# Fitting an antibody to a DUF4911 protein

The target is a small bacterial protein containing a DUF4911 domain. The binder is an antibody Fv, made of one heavy and one light variable domain.

Target sequence: MFYNEYAMIIYVKLKDPSNTVYFQSIIGTYSHLAWTRTEDAKEGLIKIISTNERVDEVKELLRNLKDEIEFEEVKI

Starting design: VH: EVKLQESGPSLVKPSQTLSLTCSVTGDSSRRYGISWIRQFPGNRLEYMGFVLYGGLTNYNPSLKSRISITRDTSKNQYYLDLNSVTTEDTAVYYCANFPMFYWGQGTTVTVSS VL: DIELTQSPATLSVTPGNSVSISCRASQSINQGNDIDLLFWYQQKSHESPRLLIKYATTLQSGIPSRFSGSGSGTDFTLSINSVETEDLAVYFCQQIYNGPFTFGGGTKLEIK

Modelled complex:
């Protein structure tokens, strides 16, 4: 059985936009799982790009980050 | 103003565990994590890993089987354990906040028989 | 891993002259919105690194304005205008875009 990799996108909105670089630097240490792009710095909107194979690990990482940074997953 | 200070033994024998403490004082109310960085003879810097305020850790893959970074937030202390050291682990060890805006003064560790 | 290549390895300069130090990343370290995740540090003998420049171009509080950073993407420059004798140090770049957070090999600034 073969499985094709494809991109999976998660959007998060930080409650305090000043935490944008801090949030992205943490995700950057997990570069094998995902990378990030700031979509709207004033609103603290960050795009997280992963793959179908890694997205569950990214969601677990995000769950653990709730203790560090206030944010919510949002739909665009 | 946050102040960071490394402490621990200056000499460790090969195959033993290197254990260091980072003590954080001053304006430490910020919720950022603590990083460990080392500097080898010849000035090369290597990022070792971090522990966040909530306890989440991440380690440099080159060290992941040997490294443990922990904390005791009630004492404002953060700990580095590096197992199974060799002479190649001889370095100056720094702690810093994350991102690395403020660094401790460093502590020199020599691994020698 | 993202490699950072600094050049030159050593610079000698007469006080009052200006210098530039290059840091090249093996891949882009721009996270979007023109934010480049590159830091510059100064390390004097027997001291820990001191942050000079954050995000490629932003001067850290308390750092003299003769220091500046420029560049984007993969090519970055630290500039010291009118070098002073106290600027004798080794200078490092660091990326915080992807783990592990790598450092450049350093540039030693000598004062003549």
């Amino acid at each position: 059985m073969f499985y094709n990799e494809y991109a999976m996108i998660i959007y998060v909105k930080l409650k305090d936009p000043s935490n944008t670089v801090y949030f992205q630097s943490i995700i950057g240490t997990y570069s094998h799982l995902a990378w990030t792009r700031t979509e709207d710095a004033k609103e603290g909107l960050i795009k997280i790009i992963s793959t179908n194979e890694r997205v569950d690990e990214v969601k677990e990482l995000l769950r653990n980050l709730k203790d560090e940074i206030e944010f919510e997953e949002v739909k665009i | 103003e946050v102040k960071l200070q490394e402490s621990g033994p200056s000499l460790v024998k090969p195959s033993q565990t290197l254990s260091l403490t980072c003590s954080v004082t001053g304006d430490s109310s910020r919720r950022y994590g603590i990083s460990w960085i080392r500097q080898f003879p010849g000035n090369r810097l290597e990022y070792m890993g971090f522990v966040l305020y909530g306890g989440l850790t991440n380690y440099n893959p080159s060290l992941k089987s040997r490294i443990s970074i922990t904390r005791d937030t009630s004492k404002n202390q953060y700990y580095l354990d590096l197992n199974s050291v060799t002479t190649e682990d001889t370095a100056v060890y720094y702690c810093a906040n994350f991102p690395m805006f403020y660094w401790g003064q460093g502590t020199t560790v020599t691994v020698s028989s | 891993d993202i490699e950072l290549t600094q050049s030159p390895a050593t610079l000698s300069v007469t006080p009052g002259n200006s210098v530039s130090i290059s840091c090249r990343a093996s891949q882009s370290i721009n996270q979007g919105n023109d934010i480049d995740l590159l830091f510059w540090y100064q390390q004097k003998s027997h001291e820990s690194p001191r942050l000079l420049i954050k995000y490629a171009t932003t001067l850290q509080s308390g750092i003299p304005s003769r220091f500046s950073g420029s560049g984007s993407g993969t090519d970055f420059t630290l500039s010291i205008n009118s070098v002073e004798t106290e600027d004798l140090a080794v200078y490092f770049c660091q990326q915080i875009y992807n783990g592990p957070f790598t450092f450049g090999g350093g540039t030693k600034l000598e004062i003549k």

Numbering runs sequentially along each chain, without an antibody scheme. Binder residues are labelled heavy or light, and the rest belong to the target. The site spans a helix bearing Val21, Tyr22, Ile26 and Thr29, the adjoining loop residue Tyr30, a strand at Arg37 and Thr38, and another helix bearing Asn64, Leu65 and the acidic Asp67 and Glu68. Every structure and binding effect described here is computed rather than measured.

## The loops around the Tyr22 helix

Trial 1 mutates light Asn33 to Arg and light Gly99 to Asp: predicted to be a worse binder. Light Asn33 originally rests against Thr38 and hydrogen-bonds to its backbone, while light Gly99 shares a backbone hydrogen bond with Gly28. The variant cannot be placed reliably, so any difficulty in fitting the larger, charged side chains is conjecture. The starting sequence remains our working design, the one each trial builds on and is compared with.

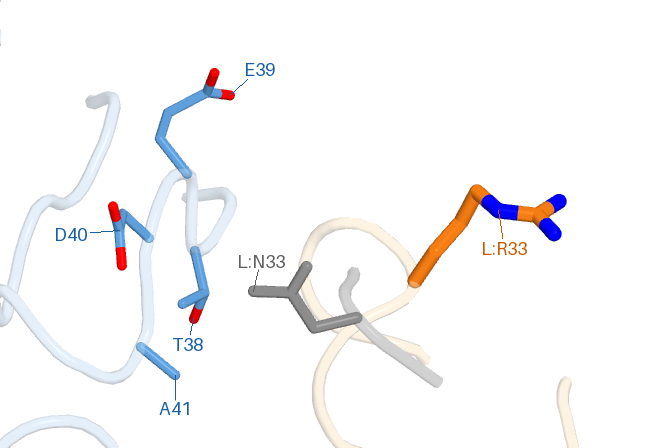
Light Asn33 to Arg, overlaid on the earlier pose near Thr38, Glu39 and Asp40, with the old side chain gray, the new one orange and target residues blue. These views use one predicted model apiece and draw its polar contacts as dashes; the description keeps to bonds found in a majority of the models.

Trial 2 carries heavy Tyr53 to Phe and light Gly99 to Asp, and is predicted to underperform the working design. Heavy Tyr53 hydrogen-bonds to Glu68 through its backbone, which phenylalanine could also do. Suspicion falls on the repeated aspartate, but there is again no trustworthy pose to inspect.

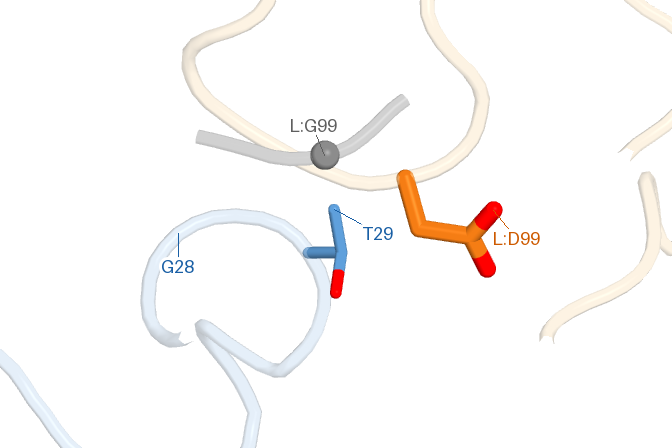
Light Gly99 to Asp, beside target Gly28 and Thr29.

In trial 3, with heavy Gly54 to Ser and light Gly99 to Ala, modelling suggests a loss of affinity. The two glycines make backbone hydrogen bonds to Glu68 and Gly28 respectively. Glycine permits unusual backbone turns, so one of these loops may need flexibility, though the variant's placement is too uncertain to tell.

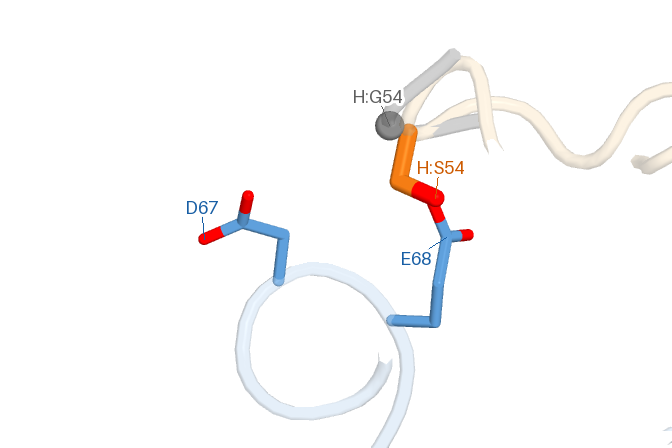
Heavy Gly54 to Ser, overlaid on the earlier pose near target Asp67 and Glu68.

Under heavy Gly33 to Ala and light Asn98 to Gly, in trial 4, binding is predicted to be favoured. Heavy Ala33 grazes Tyr22 and Glu68, where glycine made a backbone hydrogen bond to Tyr22. Light Gly98 gives up faint contacts with Gly28 and Ser31.

The gains appear in CDR-H2, the second heavy-chain binding loop: heavy Phe50 meets Tyr30, heavy Tyr53 meets Asp67, and heavy Leu52 trades Glu68 for Leu65. Better hydrophobic packing may outweigh the lost hydrogen bonds, which include heavy Gly54 to Glu68 and light Asn33 to the Thr38 backbone. Both mutations enter the working design.

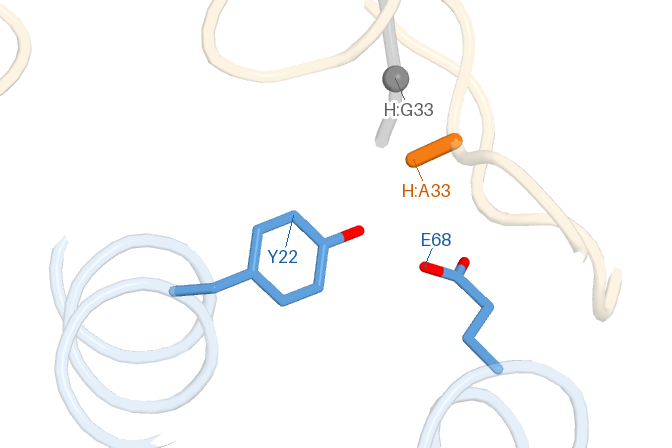
Heavy Gly33 to Ala, with target Tyr22 and Glu68.

## The light-chain edge and the aromatic contacts

Trial 5 returns heavy Ala33 to Gly and mutates light Gln31 to Leu, which seems to hurt predicted binding. Light Leu31 keeps the contact with Gln24 and adds a backbone hydrogen bond to Thr38, while light Tyr97 bonds to Arg37. However, the pose shifts and the CDR-H2 packing gained in trial 4 disappears, hinting that the alanine helps support it.

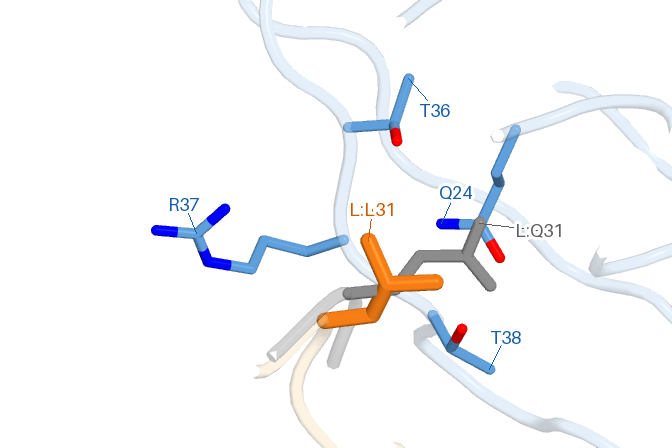
Light Gln31 to Leu near target Gln24, Arg37 and Thr38, with the old binder overlaid on the new pose.

Trial 6 mutates light Gln31 to Thr and light Leu37 to Asp: a weaker binder, by prediction. The shorter threonine loses Gln24, and the aspartate loses leucine's glancing contacts with Val21 and Ser25. Neither finds a steady partner, and a charge near hydrophobic Val21 may be costly.

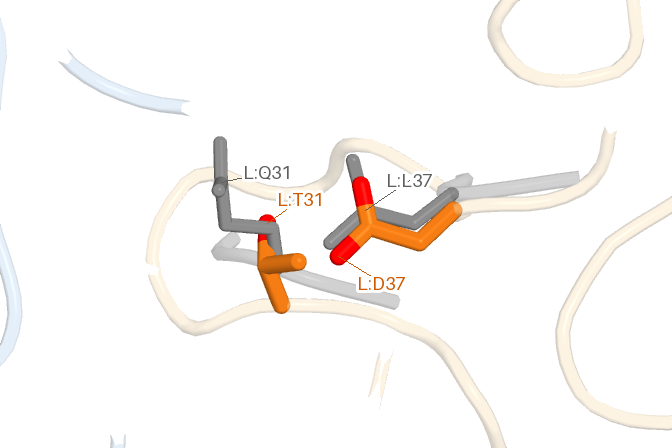
Light Gln31 to Thr and light Leu37 to Asp, with the old binder overlaid on the new pose and no target residue near enough to draw.

Trial 7 carries heavy Thr57 to Ser and light Tyr55 to Trp, and falls short of the working design in computed binding. Heavy Ser57 only brushes Tyr30, where threonine made a backbone hydrogen bond. Light Trp55 lies against Val21 just as tyrosine did, so the bigger ring brings no new partner to offset that loss.

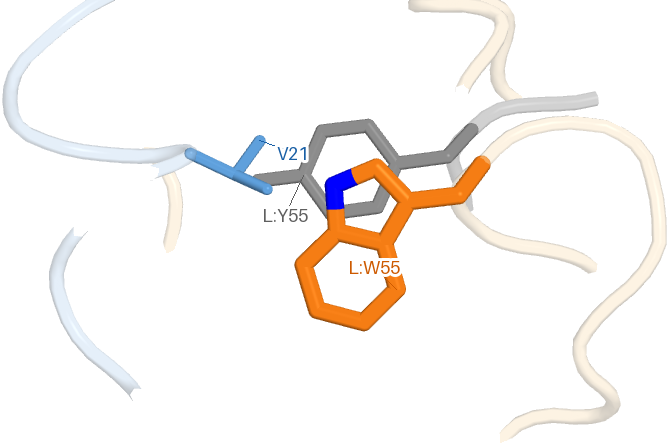
Light Tyr55 to Trp, beside target Val21.

In trial 8, with heavy Tyr32 to Val and heavy Phe98 to Trp, modelled affinity falls. The valine loses a faint contact with Glu68. Heavy Phe98 covers Tyr22, Ser25, Ile26 and Thr29, whereas tryptophan misses Thr29. The CDR-H2 packing from trial 4 also goes, perhaps because the bulkier ring changes how the heavy chain sits.

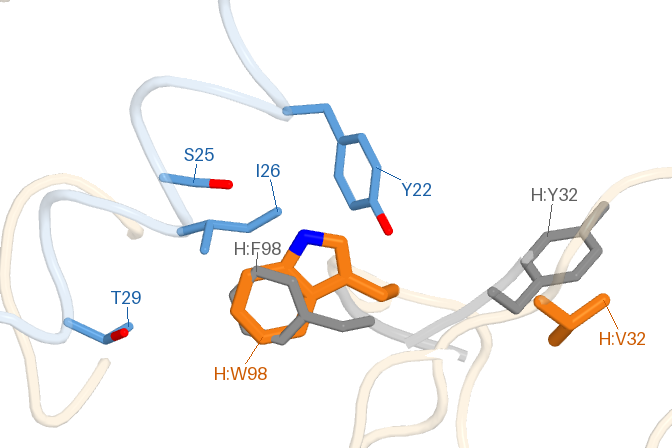
Heavy Phe98 to Trp and heavy Tyr32 to Val, with target Tyr22, Ser25, Ile26 and Thr29.

Under heavy Tyr32 to Val and light Asn33 to Gly, in trial 9, binding is expected to be disfavoured. The valine still grazes Glu68, but the glycine loses a hydrogen bond to Thr38. Light Gln31 and light Asp34 form new bonds to Thr36 and Thr38. These apparently cannot compensate, as heavy Leu52 also leaves Leu65, and heavy Leu56 and heavy Thr57 lose their hold on Tyr30.

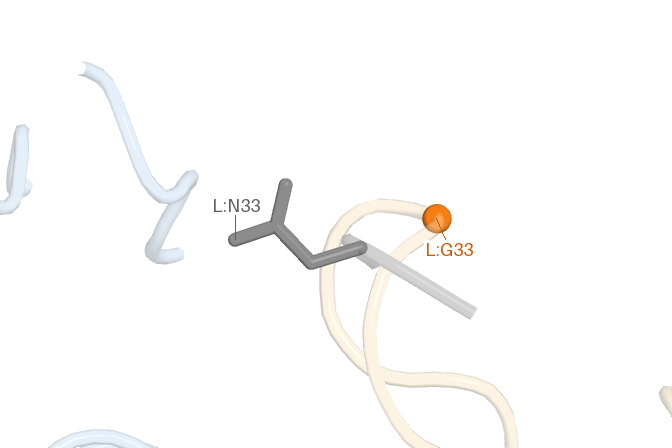
Light Asn33 to Gly, with the old binder overlaid on the new pose and no target residue within drawing range.

## The hydrophobic faces of the helices

Trial 10 pairs heavy Arg31 to Lys with light Gln31 to Leu, which seems to leave predicted binding about the same. The lysine settles against Asp67, the leucine reaches Val21 as well as Gln24, and heavy Leu52 adds Asn64. The contacts do not explain why this extra packing brings no benefit. The working design remains that of trial 4.

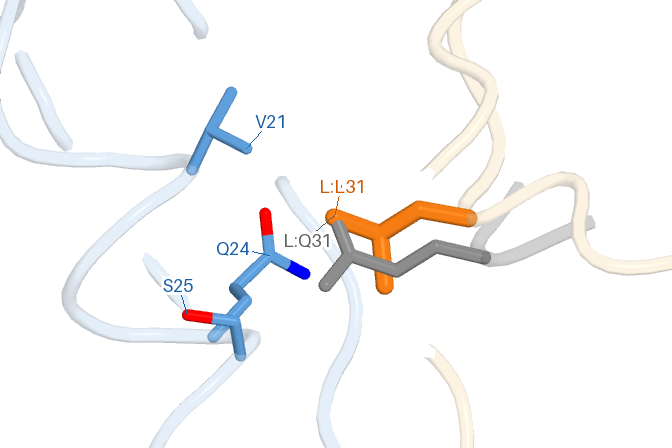
Light Gln31 to Leu, with target Val21, Gln24 and Ser25.

Trial 11 mutates heavy Pro99 to Leu and light Gln31 to Leu: predicted to be a better binder. Light Leu31 again spans Val21 and Gln24. Heavy Leu99 keeps proline's partner, Tyr22, and may fit its ring more snugly. Heavy Arg31 gains packing with Glu68 and heavy Gly54 a backbone hydrogen bond to Asn64, although heavy Leu56 leaves Tyr30. Neither leucine is tested alone, and both are carried forward.

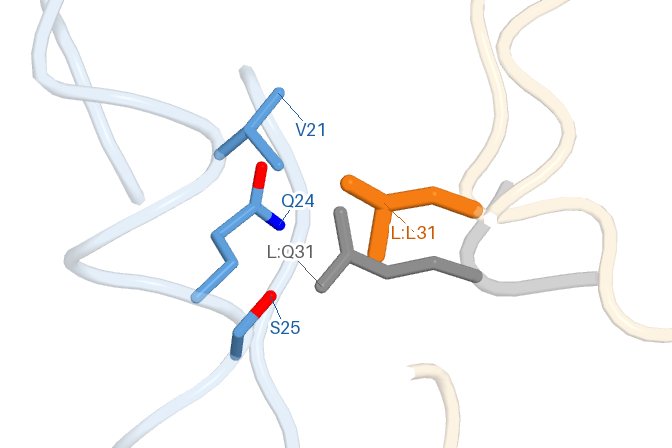
Light Gln31 to Leu, beside target Val21, Gln24 and Ser25.

Trial 12 carries heavy Leu52 to Trp and heavy Phe98 to Leu, and is predicted to bind far worse than the working design. The tryptophan adds Leu61, Glu68 and a hydrogen bond to Tyr30, and heavy Arg31 trades its bond to the Asp67 backbone for a salt bridge. But heavy Leu98 keeps only Ile26, losing Tyr22 and Ser25, and heavy Phe50 leaves Thr29. Gains elsewhere appear to be a poor substitute for covering this helix.

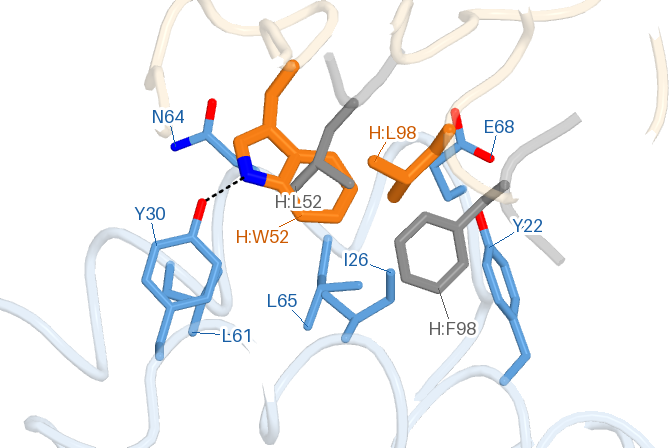
Heavy Leu52 to Trp and heavy Phe98 to Leu, among target Tyr22, Ile26, Tyr30, Leu61, Leu65 and Glu68.

## The strand and the surroundings of Thr29

In trial 13, with light Gly32 to Gln and light Gly99 to His, modelling suggests a gain in affinity. Light Gly32 has no steady partner, whereas glutamine lies along Arg37 and Thr38 and hydrogen-bonds to the Thr38 backbone. Light His99 turns a faint contact with Thr29 into packing. Both join the working design.

Light position 99 can therefore accept a side chain, despite trials 1 to 3. The difference may lie in histidine itself, the accompanying mutations, or flexibility now supplied by light Gly98.

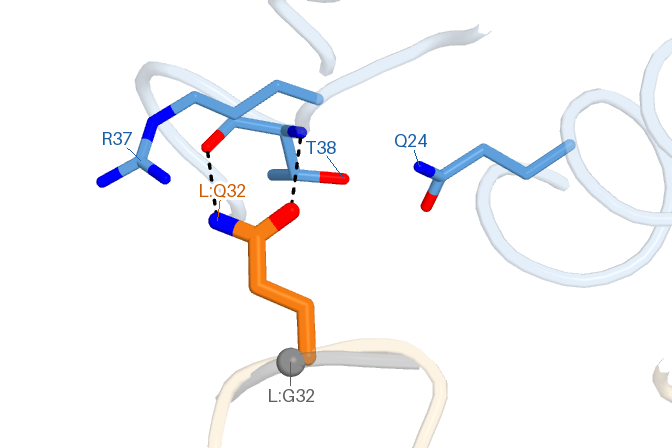
Light Gly32 to Gln, with target Gln24, Arg37 and Thr38.

Under heavy Ala33 to His and heavy Gly55 to Asn, in trial 14, binding is predicted to be strongly disfavoured. The alanine sits near Tyr22 and Glu68, and the glycine's backbone bonds to Asn64. Crowding by histidine or strain in CDR-H2 is plausible, but no dependable pose emerges to confirm either.

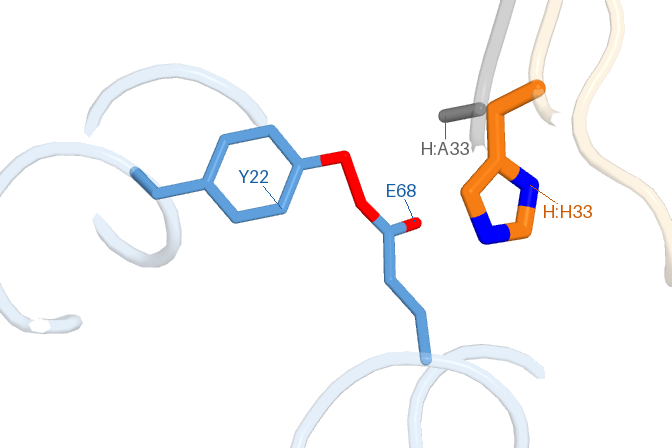
Heavy Ala33 to His, with target Tyr22 and Glu68.

Trial 15 pairs heavy Asn58 to Ser with heavy Phe98 to Tyr, which seems to hurt predicted binding badly. The shorter serine loses asparagine's hydrogen bonds to Thr29 and its packing against Tyr30. The tyrosine keeps the ring's contacts and adds hydrogen bonds to Ser25, yet light Leu31 leaves Gln24 and light Phe101 leaves Thr29. The lost amide, the added hydroxyl or both could be responsible.

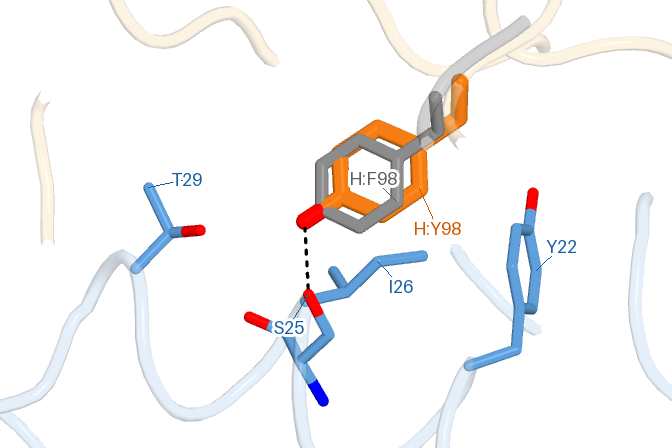
Heavy Phe98 to Tyr, with target Tyr22, Ser25, Ile26 and Thr29.

Trial 16 mutates light Gln32 to Tyr and light Ile35 to Thr: computed to be a worse binder. The tyrosine lies against Trp35 and Arg37 but gives up Thr38 and its backbone hydrogen bond. The smaller, polar threonine loses isoleucine's hydrophobic contact with Val21. Either loss could account for the result.

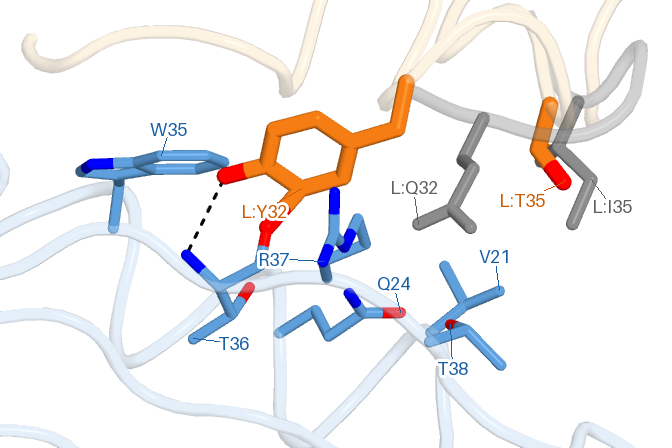
Light Gln32 to Tyr and light Ile35 to Thr, near target Val21, Trp35, Arg37 and Thr38.

## The interface as a whole

The best design comes from trial 13. It carries heavy Gly33 to Ala, heavy Pro99 to Leu, light Gln31 to Leu, light Gly32 to Gln, light Asn98 to Gly and light Gly99 to His. It is predicted to bind far better than the start, with a confidently modelled interface.

Final design: VH: EVKLQESGPSLVKPSQTLSLTCSVTGDSSRRYAISWIRQFPGNRLEYMGFVLYGGLTNYNPSLKSRISITRDTSKNQYYLDLNSVTTEDTAVYYCANFLMFYWGQGTTVTVSS VL: DIELTQSPATLSVTPGNSVSISCRASQSINLQNDIDLLFWYQQKSHESPRLLIKYATTLQSGIPSRFSGSGSGTDFTLSINSVETEDLAVYFCQQIYGHPFTFGGGTKLEIK

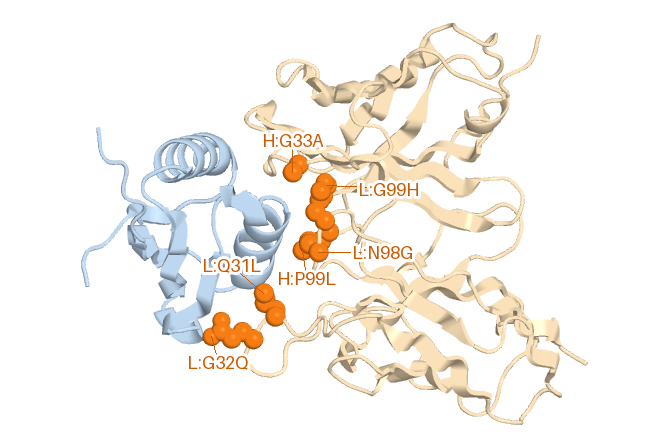
The final complex, with the target pale blue, the binder pale orange and side chains that differ from the start as orange spheres.

Because mutations come in pairs, the preferences at single positions are inferences. The predictions favour a hydrophobic centre of closely matched size: phenylalanine at heavy 98 over Tyr22, Ser25 and Ile26, leucine at heavy 99 against Tyr22, leucine at heavy 52 between Ile26 and Leu65, and a small alanine at heavy 33. Around it, heavy Phe50, heavy Thr57 and heavy Asn58 hold the Thr29 and Tyr30 corner, while glycines at heavy 54 and 55 offer their backbones to Asn64.

On the light chain, they favour nonpolar side chains at positions 31 and 35 against Val21, a long amide at 32 that reaches the Thr38 backbone, and histidine at 99 against Thr29, with glycine beside it at 98.

The predictions go most strongly against pairs that replace heavy Phe98 while enlarging heavy Leu52 or shortening heavy Asn58, and against adding bulk at heavy 33 and 55 together. They also disfavour the variants with aspartate at light 37 or 99, and those that gain hydrogen bonds at the cost of packing on the helices.